# Substitutions in a nanobody designed against a Parabacteroides DUF4919 protein

The target is a DUF4919 domain-containing protein from Parabacteroides.

Target sequence: MARILTGVILFFITNTFTAFAQNEFMQIDYAEMERFVKDERIEYDLLLTRFEQGDPTLSKEEVAQIYYGFPFTNEYNSFALYMNIDKAYSKNDFATALPLIKQELKKNPLSLSLLIKAMTCSIALKDPDLQSYLENTSLRYQQIIQAILATGNGASTETAYKVICVSDEYEIIFKPLQAKSIQQQAILENKYDVFNVKLPTGKTKIFFDISISFRHLQQLQ

Starting nanobody, numbered sequentially along the chain: QVQLVESGGGLVQAGGSLRLSCAASGYTLLIHVMGWFRQAPGKEREGVAAMPVRYGIPLYADSVKGRFTISRDKGKNTVYLQMDSLKPEDTATYYCAAVGYPSDGDRVVHWGQGTQVTVSS

The two are predicted to dock like this:
Amino acid sequence: MARILTGVILFFITNTFTAFAQNEFMQIDYAEMERFVKDERIEYDLLLTRFEQGDPTLSKEEVAQIYYGFPFTNEYNSFALYMNIDKAYSKNDFATALPLIKQELKKNPLSLSLLIKAMTCSIALKDPDLQSYLENTSLRYQQIIQAILATGNGASTETAYKVICVSDEYEIIFKPLQAKSIQQQAILENKYDVFNVKLPTGKTKIFFDISISFRHLQQLQ
Amino acid sequence: QVQLVESGGGLVQAGGSLRLSCAASGYTLLIHVMGWFRQAPGKEREGVAAMPVRYGIPLYADSVKGRFTISRDKGKNTVYLQMDSLKPEDTATYYCAAVGYPSDGDRVVHWGQGTQVTVSS
């Protein structure tokens, strides 16, 4: 039964559309995202509410507004640590972990790491009352994955995947890209995180644009 | 397997200084952050300072800003906590923590054993 979790997660991930044609990548304008969140906060909050409710009718552009707009909210923390969640989760104490994850998802609703952990706990607990929650968190996880994958192919700085926190990089690398291992990692130009990885298709570099989380940390000084 | 070793704790008078160090050793871990936490008797463990390794931009709890400085040894998995202008309320066990990613796995958290800091009036 615990292995059903892996199968369900892999099924969602392997059925995702993982790449766009090079000339059709979704462009992210953080200045425009900032204006949207600050000048039209009610509209942003309505989008975020739809996302949290598991609305399958959100377009990838609407999901991108939610995800890439989030850094301009007071709730954003590019470097959140979930120490009590990680403690319970590492011991497979999912009954303790899930309530903590739910509480943290109210503060950080766009964390891929928290969403995948919520799915894992929901499957492992085998509680029929969690089925709706599992479906909700699975949809939200997939929606964010698809928005990030729409921003690039990861092959260069010009086509880098754009993420709002570095923990989301590992979700992209290991889930949709199905990397076997990370060989090396480096920061380039103080805004790109570059991974040498071993994919099923061979060794390659994957580029992430982390400039917004870098900007956020600089602003906290 | 990753090991975190703290040192530098001790007894100091109010207004004094201490420097803690934490060295990470063991197999490959892509360190995401190294930081310091503290726990006073009867209280929850709280974050004190963090060094997000990729950015090199330190973060501090409000209660220690301007008094404590976290720094990192370049190219090493070692962090330091310089604690100046110590107060009795800084008395606690100080723990080093590292959050990282194994080359083939999910996020992990490692804790050190803790080092006692006692600030007397």

All structures and binding effects described here are computed predictions rather than measurements.

(1) The first mutant combines I57L in CDR2 with A97G and Y101D in CDR3. In the starting nanobody, I57 rests against target F214, L217, Q218 and Q221, A97 grazes target M83, and Y101 lies on target Y170. Predicted binding is much weaker, and the starting design remains the current lead. The model cannot place the mutant reliably, so its contacts are unknown. Exchanging an aromatic ring for a short, charged side chain at 101 is a plausible cause, but the other substitutions may contribute.

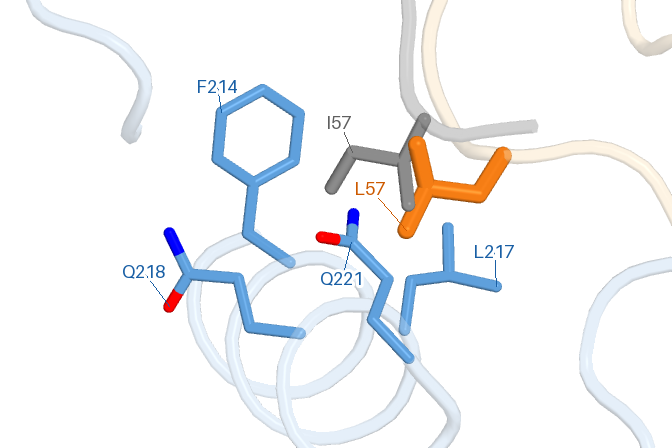
I57L beside target F214, L217, Q218 and Q221, with the old side chain gray, the new one orange and target residues blue. These views use one predicted model apiece and draw its polar contacts as dashes; some don't hold up in repeat predictions, and the text doesn't count them.

(2) P52R and R54L both alter CDR2. P52 contacts target F79 and L217, while R54 forms salt bridges with target E169 and D193, hydrogen-bonds to Y170 and lies along Q185 and I187. The pair is predicted to be severely damaging and is dropped. No dependable bound structure emerges. Leucine cannot pair with the two acidic residues, and arginine at 52 brings charge to a nonpolar patch, so either could be responsible.

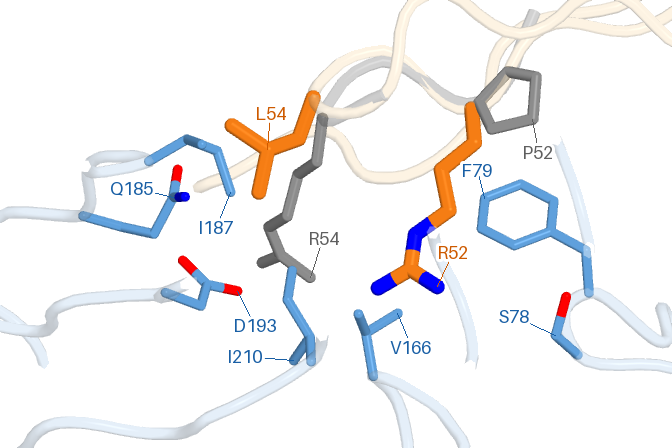
P52R and R54L overlaid on the earlier complex, with target residues including F79, Q185, I187 and D193.

(3) P52F alone replaces the proline that sits against target F79 and L217. The substitution is predicted to be tolerated, with no clear gain, and the lead keeps proline. Phenylalanine touches the same two residues. Nearby, binder R54 gains a hydrogen bond to target Q185, and binder L59 loses contact with target L217. The site apparently has room for a larger nonpolar group without rewarding it.

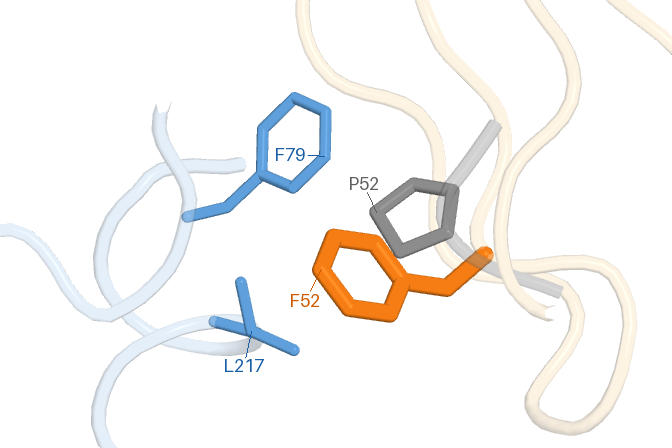
P52F with target F79 and L217.

(4) P102D changes a CDR3 proline that has no stable contact with the target. Predicted affinity is higher, making this mutant the current lead. The aspartate finds no steady partner either, but CDR1 gains contacts: Y27 hydrogen-bonds to the backbone of target I182, L30 meets target F174, and H32 meets target S167. Binder I57 and V109 lose their packing against target F214 and M83, respectively. The benefit is probably indirect, perhaps through a change in how the loops settle.

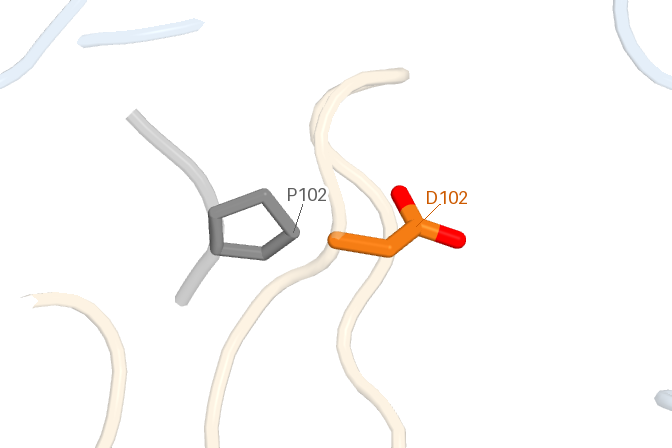
P102D, with the earlier binder overlaid on the new pose and no target residue near enough to draw.

(5) L30G, G56N and S103N place one substitution in each CDR. L30 leans on target F174, whereas G56 and S103 have no lasting contacts in the current lead. By the model, this mutant is more likely to bind, and all three substitutions are carried forward. G30 only brushes target Y170, N103 brushes target F174, and N56 has no steady partner. Binder Y27 loses its new hydrogen bond, and binder Y101 loses contact with F174. These contacts do not explain the gain.

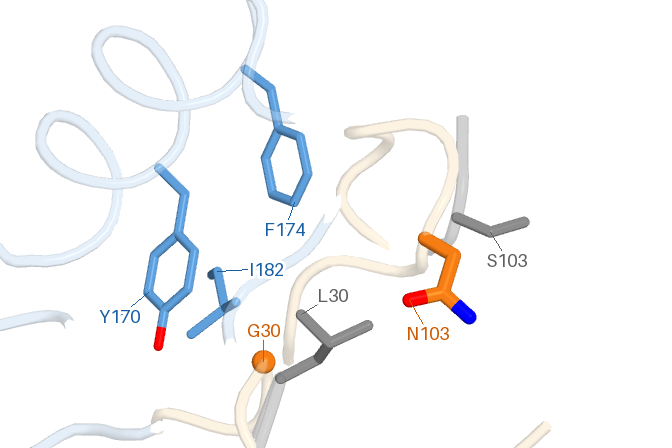
L30G and S103N with target Y170, F174 and I182.

(6) R107L replaces a CDR3 arginine that forms a salt bridge with target D86, hydrogen-bonds to the A80 backbone and lies against Y82 and S113. Its own backbone bonds to target K117, whose positive charge is close by. Predicted binding is far weaker, so arginine stays. Leucine retains only a glancing contact with K117, and binder L29 and Y101 also lose hydrogen bonds. The arginine's polar interactions seem to outweigh any repulsion from the lysine.

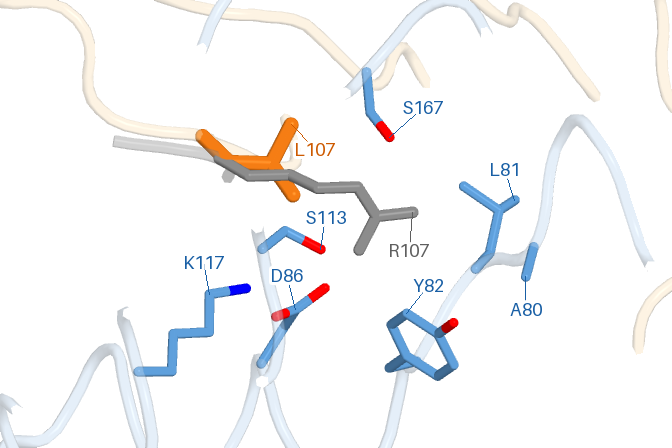
R107L with target residues including A80, Y82, D86, S113 and K117.

(7) The next mutant carries Y27K, R54K and Y101F. Y27 lightly touches target F174 and I182, R54 bonds to target Y170 and D193, and Y101 hydrogen-bonds to target S167 and E171. Predicted affinity is much lower, and the lead is unchanged. K27 has no stable contact. K54 forms salt bridges with target E169 and D193 but misses Y170, while F101 still packs against S167 and Y170 without hydrogen bonds. Preserving charge and ring shape may be insufficient here, although the three effects cannot be separated.

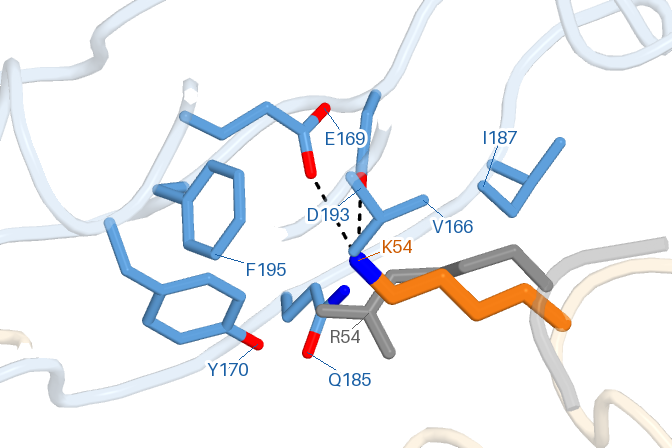
R54K with target residues including E169, Y170, Q185 and D193.

(8) P58L in CDR2 is paired with D102E in CDR3. The old residues just reach target Q221 and F174, respectively. The model rates this mutant less likely to bind, and it is set aside. The L58 backbone hydrogen-bonds to Q221, and E102 still only grazes F174. Binder V33, Y55 and I57 gain packing, but L29 parts from target Y170 and Q183, and P52 from target L217. This mixed exchange offers no clear cause.

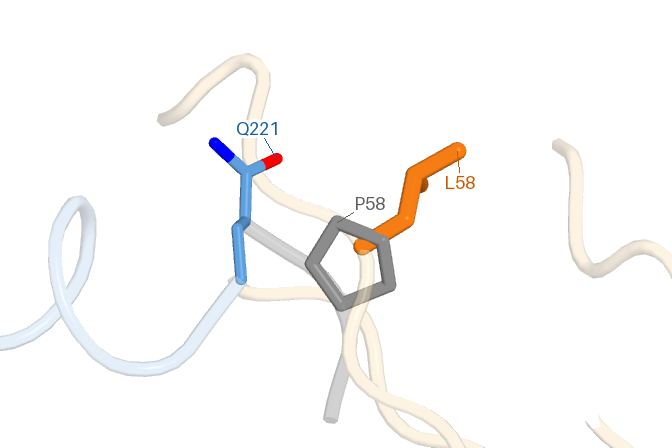
P58L with target Q221.

(9) H32F in CDR1 accompanies P58A. H32 sits against target V166, and P58 skims target Q221. The combination is predicted to be advantageous and becomes the current lead. F32 keeps the V166 contact and extends across target S167 and Y170, while A58 touches Q221 as lightly as proline did. Broader packing by the phenyl ring is the likelier explanation, though neither substitution is tested alone.

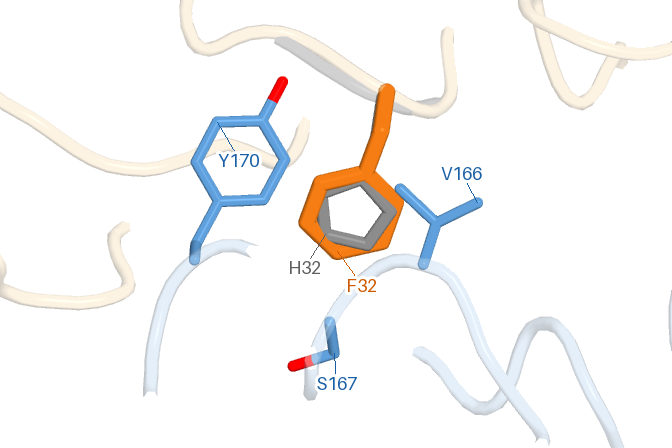
H32F with target V166, S167 and Y170.

(10) G30D, L59Y and D102P span the three CDRs. G30 and D102 make slight contact with target Y170 and F174, respectively, and L59 rests on target F79. Predicted binding is much weaker, and none is kept. There is no reliable pose to inspect. Restoring proline at 102 reverses an earlier gain and may account for part of the loss, as may the added charge at 30 or bulk at 59.

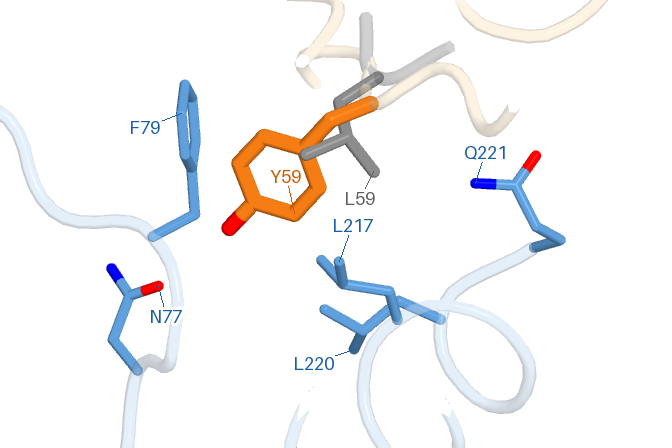
L59Y with target N77, F79, L217, L220 and Q221.

(11) G100S adds a small side chain at a CDR3 position with no persistent target contact. It is predicted to be strongly damaging, so glycine is retained. Serine also lacks a partner, but contacts shift elsewhere. Binder V33 and N103 gain packing, P52 and L59 lose some, and L29 loses its backbone hydrogen bond to target Y170. The loop may need a backbone shape or tight fit that suits glycine.

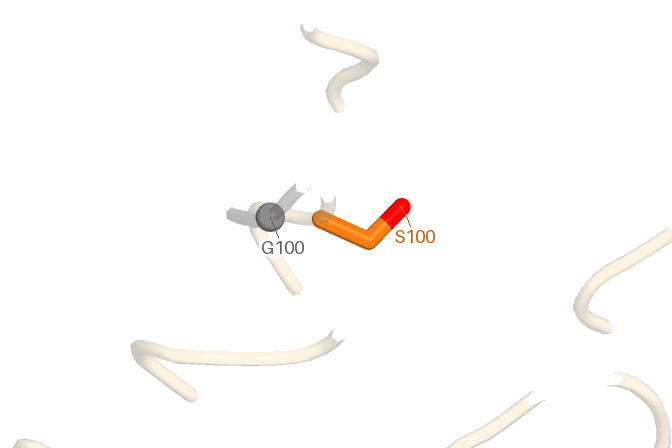
G100S, with no target residue near enough to draw.

(12) R107L is now made in the lead carrying F32 and A58, where the arginine still engages target A80, Y82, D86 and K117. Predicted affinity is again far lower, and the lead stands. Leucine preserves only the backbone hydrogen bond to K117, and binder Y101 again loses its bond to target S167. The same result in two backgrounds suggests that this site depends on arginine's charged, hydrogen-bonding tip.

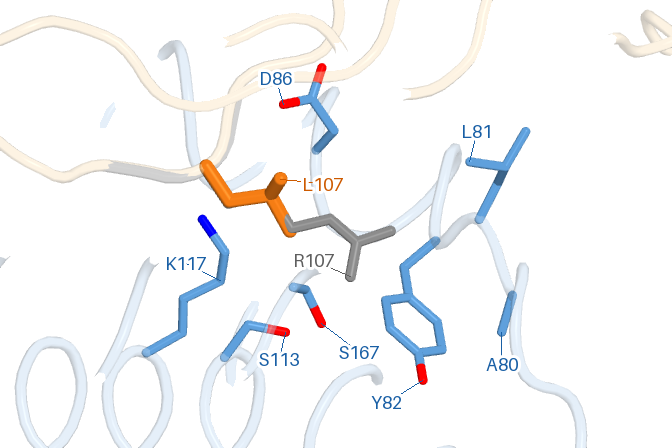
R107L with target residues including A80, Y82, D86, K117 and S167.

(13) Y27F in CDR1 is combined with G105A in CDR3. Y27 grazes target F174 and I182, and the G105 backbone hydrogen-bonds to target K175. By the model, the mutant is far less likely to bind, and it is discarded. F27 has no steady contact. A105 presses against target Y170, E171 and F174, the K175 bond passes to binder D104, and binder F32 loses contact with Y170. The added methyl group may displace the loop, but the missing hydroxyl at 27 could also matter.

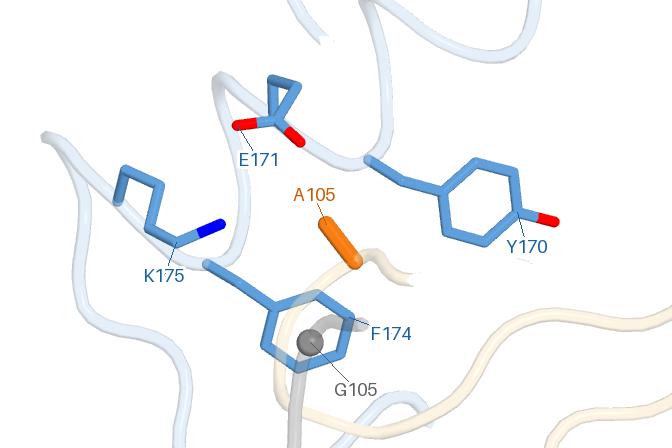
G105A with target Y170, E171, F174 and K175.

(14) L29N in CDR1 comes with V99F in CDR3. L29 lies against target I182, Q183 and Q184 and bonds through its backbone to Y170, while V99 contacts target L81 and M83. Predicted binding is stronger, and the mutant becomes the current lead. N29 hydrogen-bonds to the backbones of I182 and Q183, and its own backbone bonds to target Q185. Binder Y27 and I31 add bonds to I182 and Q185, respectively, while F99 keeps only the L81 contact. Asparagine probably suits this target strand by satisfying its exposed backbone groups, although F99 may share the credit.

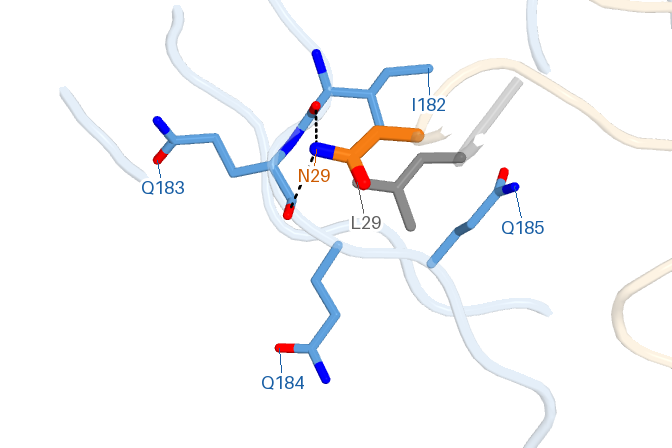
L29N with target I182, Q183, Q184 and Q185.

This last lead is the best design overall, with predicted binding far stronger than at the start. It carries L29N, L30G, H32F, G56N, P58A, V99F, P102D and S103N.

Final sequence: QVQLVESGGGLVQAGGSLRLSCAASGYTNGIFVMGWFRQAPGKEREGVAAMPVRYNIALYADSVKGRFTISRDKGKNTVYLQMDSLKPEDTATYYCAAFGYDNDGDRVVHWGQGTQVTVSS

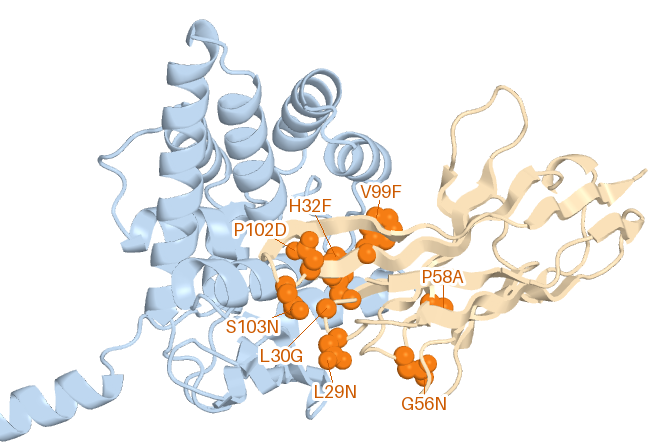
The final complex, with the target pale blue, the binder pale orange and side chains that differ from the start as orange spheres.

Against this target, the predictions favor arginines at binder positions 54 and 107, the first facing target E169 and D193 and the second D86. They favor hydrogen-bonding side chains at 27 and 29 along the target's I182 to Q185 strand, and aromatic rings at 32 and 101 beside target Y170, with a hydroxyl at 101 to reach E171. Nonpolar or aromatic residues at binder 52, 55, 57 and 59 cover the target surface formed by F79, F214, L217 and L220, while framework F37 and W111 cover target M83. The clearest things to avoid in the binder are leucine at 107, serine in place of G100 and proline at 102. Evidence from combined substitutions also argues, less directly, against replacing Y27, R54, Y101 or G105.